Researcher: The target is an Hpt domain-containing protein from Rhodobacterales, possibly just one domain of it, and the binder is a nanobody.

Target sequence: MFDFTPPSEHTGFASSDAFDELRGFVEEHREGLFAAAELLGATPGLRLAQAALDGVAAPQLPTRSTMRALAGLLDLLMLEHVHDPSRIEAAQFALIDPASPVVEDICLLADGLEEALTSCQEGVAGRAAA

Starting nanobody: DVQLVESGGGSVQAGGSLRLSCAASGRTSSIKANAWFRQAPGKEREFVVAINRNRGSTSYADSVKGRFTISVDNAKDTVYLQMNSLKPEDTAVYYCAASEFGTFWYSRFDYWGLGTQVTVSS

In silico complex, binder last:
């Protein structure tokens, strides 16, 4: 009997492969994600990033709590709440020079995290035919 | 390149409704976010609403929450702004904008329409 599939791609854990890609993204951009979260959300933003990134770095699959933290981190990076005056994001956003090079850095981090998370949500255990 | 053309502006009494359209053409598949901005005479251009096309998430300026709704028709490459319960303070030129990023930074919206006038009278 011939094995038709590569070992890691066909273990029946396609969601595990997508999480490995998410983990890789987080490891590569860890410092940038923390810096962006602190800039955009102050100490609460930093705590959110800590929870999300530690949860992704753990050896097991991310928990529901970790996924909520990741969704919150993505909302922060995407500026979802900067126009809500009851939230710290509004005050932090007002302090950022829109011409600063950090803006492009945040845009790239946000898009990268979104792509990685979308892959996890759309991932199907096993494989899909073309 | 992306071109944006607004339509649907006009004059309306306070309490009325208008629906703005923004037709996109060109390299529209590269667009990840759409937004509406507005500028009243003598004032700075201000954010009204944005939508991330992939997530469907939205962010509204506090002054329009509950009254305005953004939507996207991907098949027609058209973005809409439904404006209800209009107030004289909503009088402005409304601009459609688009970004190749999913974030809502004003400085990263590289594509802009020429604007459409909305006038709300008492």
């Amino acid at each position: 009997m011939f094995d038709f599939t590569p070992p890691s791609e066909h273990t029946g854990f396609a969601s595990s492969d997508a999480f490995d890609e998410l983990r890789g993204f987080v490891e590569e951009h860890r410092e940038g994600l923390f810096a962006a979260a602190e800039l955009l959300g102050a100490t609460p933003g930093l705590r959110l990033a800590q929870a999300a990134l530690d949860g992704v770095a753990a050896p097991q699959l991310p928990t529901r709590s970790t996924m909520r933290a990741l969704a919150g981190l993505l909302d922060l990076l995407m500026l979802e709440h900067v126009h809500d005056p009851s939230r710290i994001e509004a005050a932090q956003f007002a302090l950022i020079d829109p011409a600063s090079p950090v803006v492009e850095d945040i845009c790239l981090l946000a898009d990268g995290l979104e792509e990685a998370l979308t892959s996890c949500q759309e991932g199907v255990a096993g494989r899909a035919a073309a | 390149d992306v071109q944006l053309v607004e339509s649907g502006g006009g004059s309306v009494q306070a309490g009325g409704s208008l629906r703005l359209s923004c037709a996109a053409s060109g390299r529209t598949s590269s667009i990840k976010a759409n937004a509406w901005f507005r500028q009243a005479p003598g004032k700075e251009r201000e954010f009204v609403v944005a939508i991330n096309r992939n997530r469907g998430s939205t962010s509204y300026a506090d002054s329009v929450k509950g009254r305005f709704t953004i939507s996207v028709d991907n098949a027609k490459d058209t973005v809409y702004l439904q404006m209800n319960s209009l107030k004289p303070e909503d009088t402005a030129v409304y601009y459609c904008a688009a970004s190749e990023f999913g974030t809502f930074w004003y400085s990263r919206f590289d594509y802009w329409g020429l604007g459409t006038q909305v006038t709300v009278s008492s």

Where do they meet?

Modeller: Every structure and binding effect here is predicted by computer, not measured. The site spans helices and loops, with hydrophobic target residues such as Met78, Leu79, Phe93 and Val103 alongside the acidic Asp75, Glu80, Asp111 and Glu114. The nanobody reaches it with all three CDR loops and some framework. Numbering is sequential along each chain and follows no antibody scheme.

Researcher: Each step alters the current lead, the best nanobody so far. What does p.Thr103Ala do in CDR3, where the threonine rests against target Met78 and Cys107?

Modeller: It is expected to enhance affinity greatly, and becomes the current lead. Alanine keeps only the Met78 contact. Binder Trp105 gains packing against target Ile106, while binder Asn52 loses its hydrogen bond to target Glu114. The smaller side chain may let CDR3 settle more snugly against the helices.

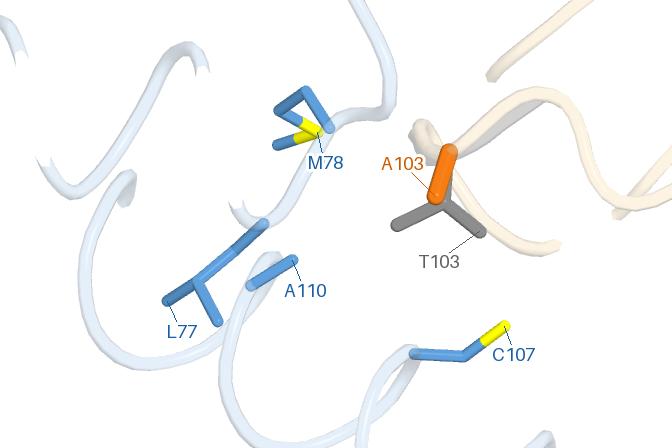
The p.Thr103Ala replacement near target Met78 and Cys107, with the old side chain gray, the new one orange and target residues blue. Only one of the repeated predictions is pictured each time, with dashes for its possible hydrogen bonds; the text goes by what most predictions agree on, which may be fewer bonds.

Researcher: Binder Trp105, also in CDR3, lies against target Leu40, Leu79, Phe93, Ile96, Val103, Ile106 and Cys107. How does p.Trp105Thr fare?

Modeller: It scores far below the current lead. No reliable bound arrangement emerges, so its contacts are unknown. Threonine is probably too small and polar to cover this broad hydrophobic patch.

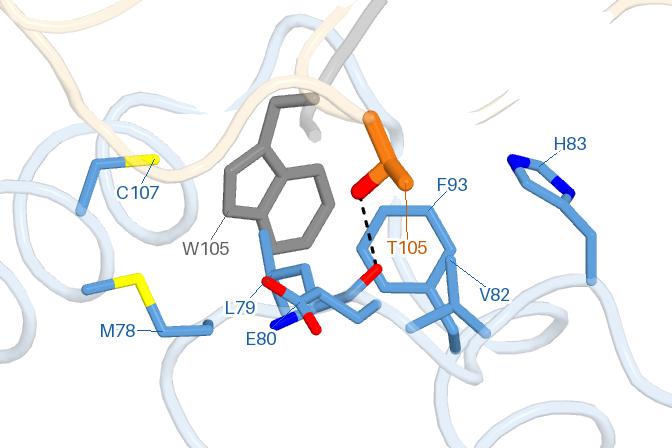
The p.Trp105Thr replacement among target Met78, Leu79, Phe93 and Cys107.

Researcher: And p.Ser107Ile? This CDR3 serine touches target Pro98 and hydrogen-bonds to its backbone.

Modeller: The variant is far inferior by the score and cannot be placed with confidence. Isoleucine has no hydroxyl to make that bond, and its branched bulk may crowd the target loop.

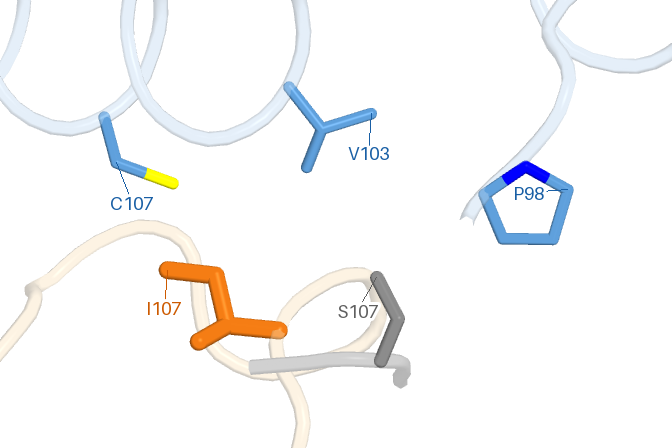
The p.Ser107Ile replacement beside target Pro98, Val103 and Cys107.

Researcher: In CDR2, Arg55 forms salt bridges with target Asp75 and Glu80 and leans on Leu74 and Glu114. What happens with p.Arg55Leu?

Modeller: That is expected to reduce affinity sharply, and the binding geometry becomes uncertain. Leucine offers a hydrophobic surface but cannot pair with either carboxylate, which likely accounts for the drop.

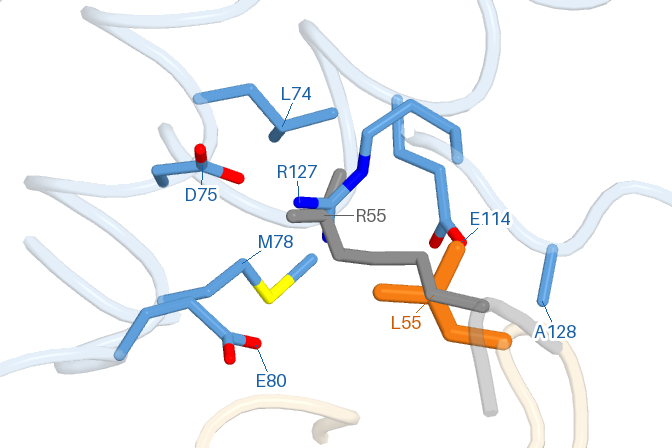
The p.Arg55Leu replacement with target Leu74, Asp75, Glu80 and Glu114.

Researcher: Its CDR2 neighbour Asn54 only grazes target Glu114. What about p.Asn54Asp?

Modeller: It underperforms badly in silico, with no dependable model of the complex. Aspartate is almost the same shape as asparagine, so charge is the likely cause: it brings a carboxylate close to an acidic part of the target. Even a marginal position can matter electrostatically.

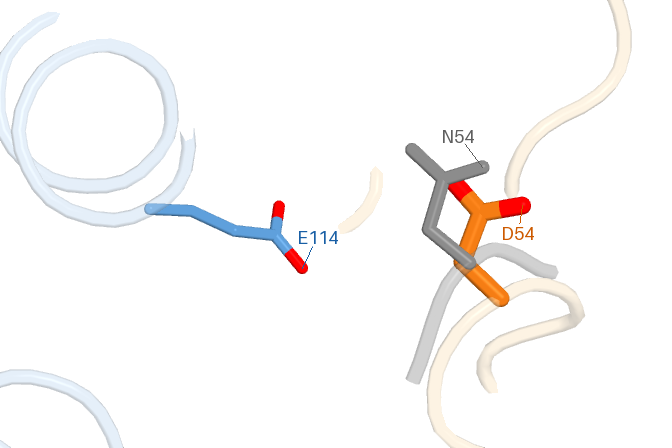
The p.Asn54Asp replacement next to target Glu114.

Researcher: Back at binder Trp105, on the hydrophobic patch that includes target Leu40, Leu79 and Phe93, what does p.Trp105Phe give?

Modeller: It scores above the current lead and is carried forward with Ala103. Phenylalanine no longer reaches target Leu40 but retains Leu79, Phe93, Ile96, Val103, Ile106 and Cys107. A single aromatic ring seems enough to cover the patch, though the contacts don't explain why it comes out ahead here.

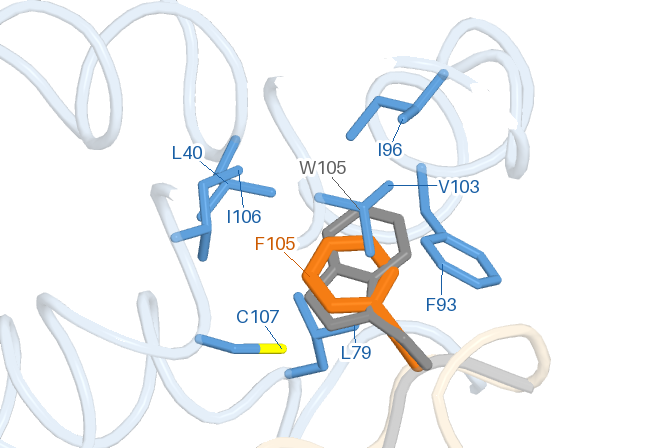
The p.Trp105Phe replacement amid target Leu40, Leu79, Phe93, Ile96 and Val103.

Researcher: Phe101 in CDR3 sits against target Cys107 and Leu108. How does p.Phe101Trp compare?

Modeller: By the score it is far inferior. Tryptophan touches the same two residues, but binder Phe104 loses its backbone hydrogen bond with target Met78 and its packing against Leu79, and binder Ser59 stops packing against target Glu80. Accommodating the larger ring may shift the nanobody enough to loosen contacts elsewhere.

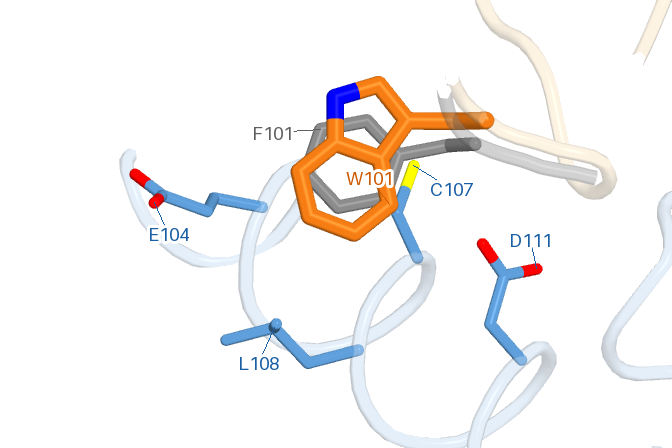
The p.Phe101Trp replacement near target Glu104, Cys107, Leu108 and Asp111.

Researcher: And p.Phe101Asn, at that same contact with target Cys107 and Leu108?

Modeller: This scores far below the current lead, without a trustworthy placement. A small polar amide is presumably a poor partner for those nonpolar side chains. Together, the two replacements suggest that this position needs a hydrophobic group of about phenylalanine's size.

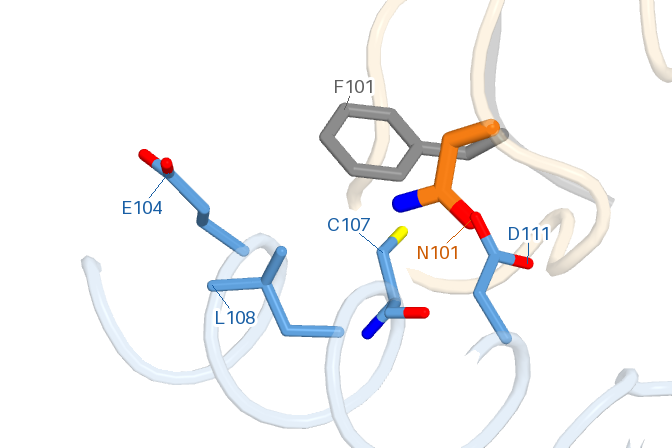
The p.Phe101Asn variant, overlaid on the earlier design's pose, near target Cys107 and Leu108.

Researcher: Arg108 in CDR3 contacts target Val103 and Cys107 and makes a salt bridge with Glu104. What follows from p.Arg108Tyr?

Modeller: The replacement is expected to reduce affinity greatly, and the prediction settles on no clear complex. Tyrosine cannot supply the charge pairing, and its rigid ring may fit poorly where a flexible chain lies along the helix.

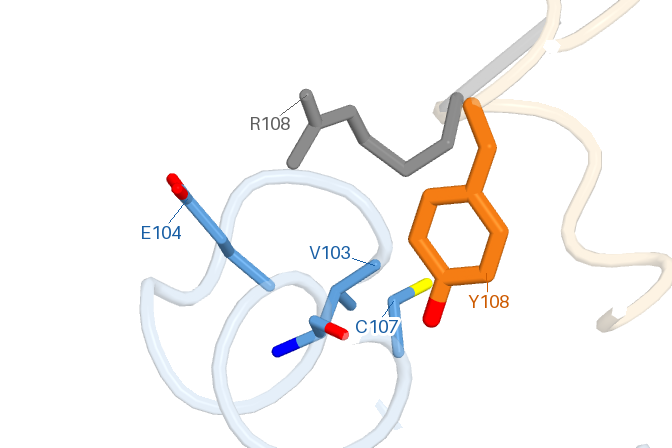
The p.Arg108Tyr variant, superimposed on the earlier design's pose, with target Val103, Glu104 and Cys107.

Researcher: What does p.Phe105Gly do, at the ring that meets target Leu79, Phe93, Ile96, Val103, Ile106 and Cys107?

Modeller: In silico it underperforms by a wide margin, leaving the binding mode unresolved. With no side chain, glycine probably leaves the patch uncovered and may also make CDR3 floppier. That agrees with the threonine result.

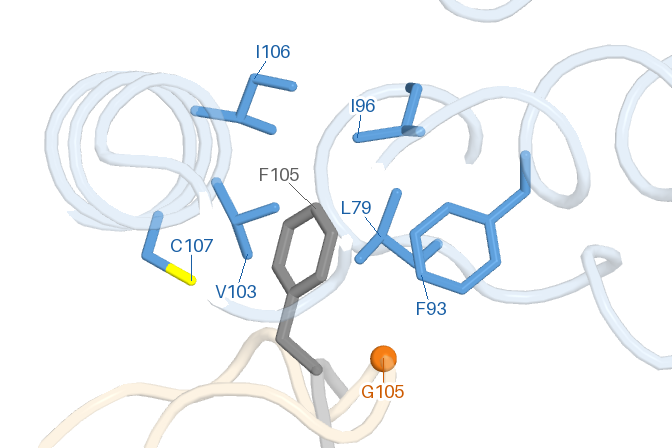
The p.Phe105Gly replacement facing target Leu79, Phe93, Ile96 and Ile106.

Researcher: Tyr106 in CDR3 has no persistent contact with the target. How does p.Tyr106Pro turn out?

Modeller: It is superior by the score and joins Ala103 and Phe105 in the current lead. Proline packs against target Phe93, although binder Arg108 loses its contact with target Cys107. The added nonpolar contact may help, as may proline's restricted backbone, which could hold the loop in a suitable shape.

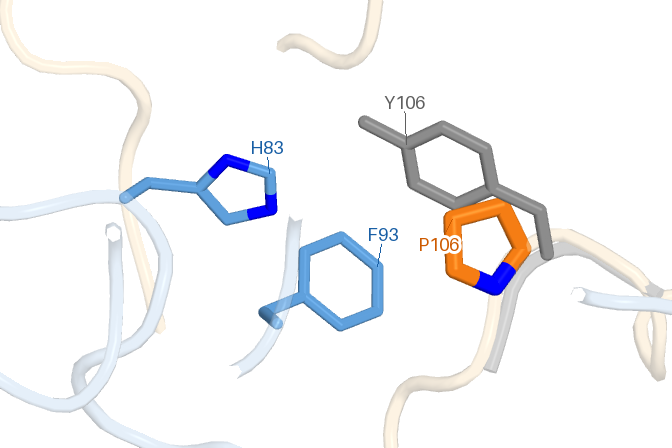
The p.Tyr106Pro replacement beside target His83 and Phe93.

Researcher: With that proline next door, binder Phe105 still covers the patch around target Leu79 and Phe93. What about the reversal, p.Phe105Trp?

Modeller: It scores about level with the current lead, so phenylalanine stays. Tryptophan regains target Leu40 and keeps the other contacts, to no evident benefit. Either aromatic appears to suit the patch, and phenylalanine's earlier advantage may depend on the surrounding loop.

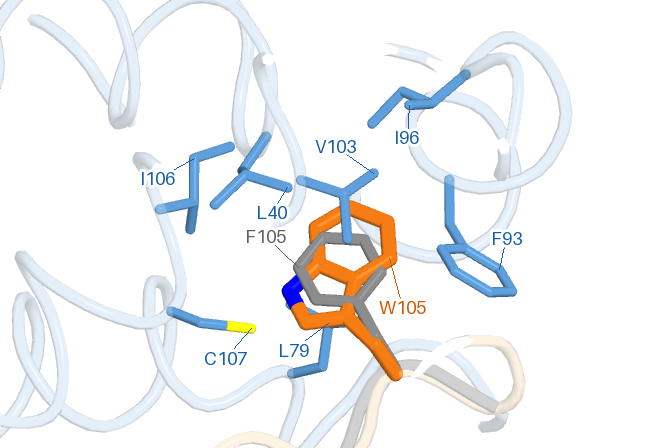
The p.Phe105Trp replacement among target Leu40, Leu79, Phe93 and Ile96.

Researcher: Binder Pro106 touches target Phe93. What is the effect of p.Pro106Val?

Modeller: That step is expected to reduce affinity. Valine makes no lasting target contact, and binder Ser59 and Phe104 both lose packing against target Glu80. Since neither valine nor tyrosine holds on to Phe93, proline's geometry probably matters more than hydrophobicity alone.

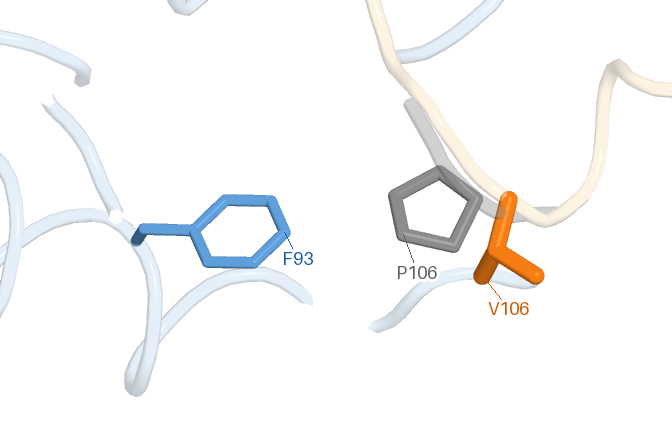
The p.Pro106Val replacement near target Phe93.

Researcher: In CDR1, Lys32 forms a salt bridge with target Asp111. How does p.Lys32Tyr do?

Modeller: It falls far below the current lead by the score, and no credible bound structure results. A neutral ring cannot replace the lysine's positive charge, so loss of the salt bridge is a plausible cause, perhaps together with the added bulk.

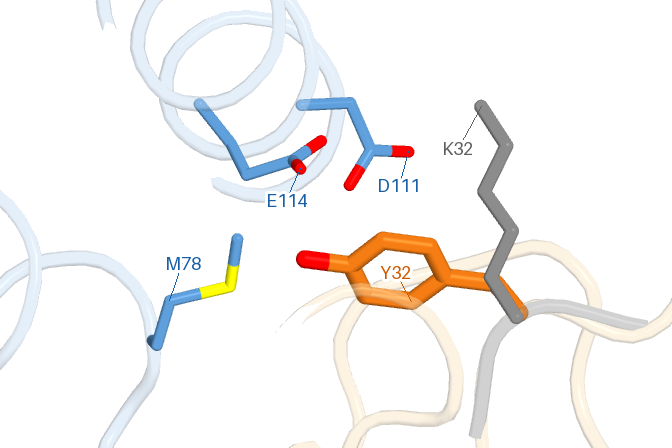
The p.Lys32Tyr variant, laid over the earlier design's pose, with target Met78, Asp111 and Glu114.

Researcher: What about p.Arg55Phe, at the CDR2 arginine that bridges target Asp75 and Glu80 and touches Leu74 and Glu114?

Modeller: It underperforms heavily in silico, and its position on the target is uncertain. An aromatic ring, like leucine, seems unable to stand in for a positive charge between two acidic residues.

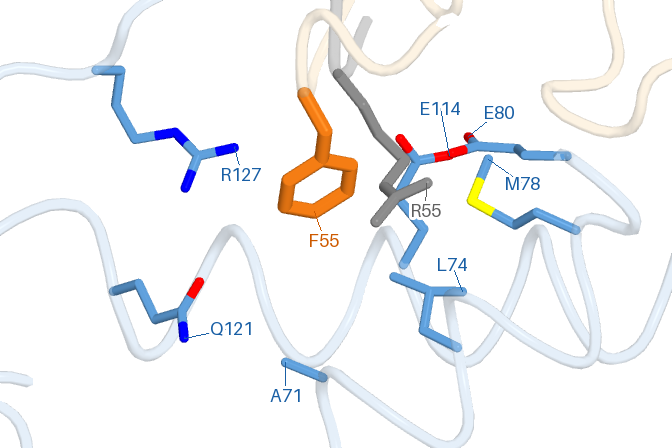
The p.Arg55Phe replacement near target Leu74, Met78, Glu80 and Glu114.

Researcher: And p.Lys32Arg, at the lysine paired with target Asp111?

Modeller: It is far inferior by the score, so lysine stays. There is no reliable complex from which to read contacts. Arginine keeps the charge, so charge alone appears insufficient. Its longer side chain and broad guanidinium group may not fit where lysine's compact amine does.

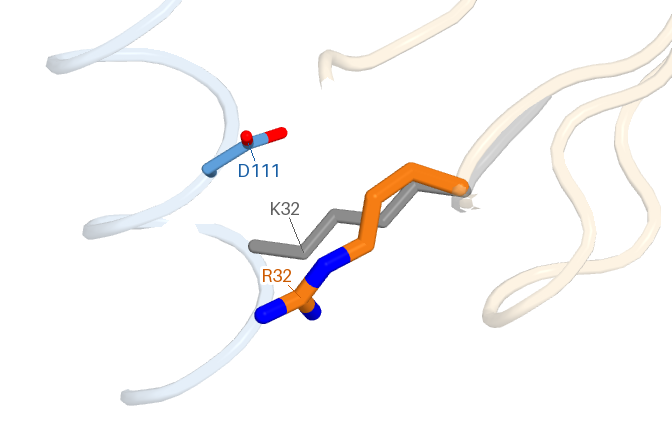
The p.Lys32Arg variant, placed on the earlier design's pose, beside target Asp111.

Researcher: Which design comes out best overall?

Modeller: The one carrying p.Thr103Ala + p.Trp105Phe + p.Tyr106Pro, all in CDR3. It scores far above the starting nanobody, and its interface is predicted with confidence.

Final nanobody: DVQLVESGGGSVQAGGSLRLSCAASGRTSSIKANAWFRQAPGKEREFVVAINRNRGSTSYADSVKGRFTISVDNAKDTVYLQMNSLKPEDTAVYYCAASEFGAFFPSRFDYWGLGTQVTVSS

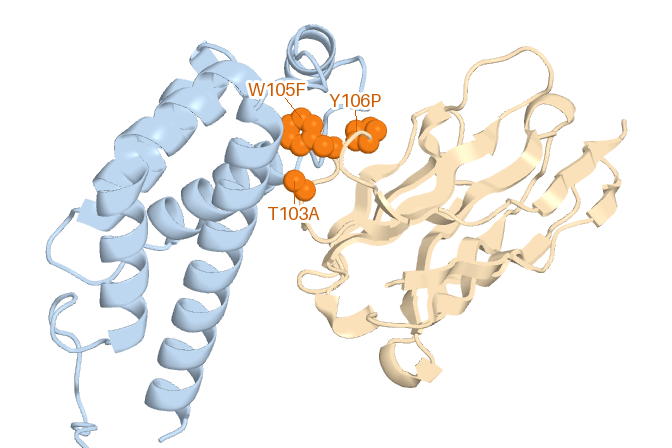
The whole final complex, with the target pale blue, the binder pale orange and side chains that differ from the start as orange spheres.

Researcher: So what does this target want from a binder?

Modeller: The predictions favor a closely fitted, largely nonpolar CDR3. That means an aromatic at binder position 105, either phenylalanine or tryptophan, on the patch around target Leu79, Phe93 and Ile96. They also favor a small Ala103 against target Met78, Pro106 against target Phe93, and Phe101 against target Cys107 and Leu108.

Around that core, they favor particular positive side chains facing the target's acids: binder Lys32 with Asp111, binder Arg55 with Asp75 and Glu80, and binder Arg108 with Glu104. A small hydrogen-bonding Ser107 suits the backbone of target Pro98. In the model, binder Ser57 and Ser59 also hydrogen-bond to target Glu80, and binder Phe104 pairs its backbone with that of target Met78, though no step tests those positions.

The predictions argue against a small residue at binder position 105, a larger or polar one at 101, a bulky hydrophobe at 107, and a negative charge at 54. They also disfavor exchanging the salt-bridging residues for neutral ones, or even lysine for arginine at position 32.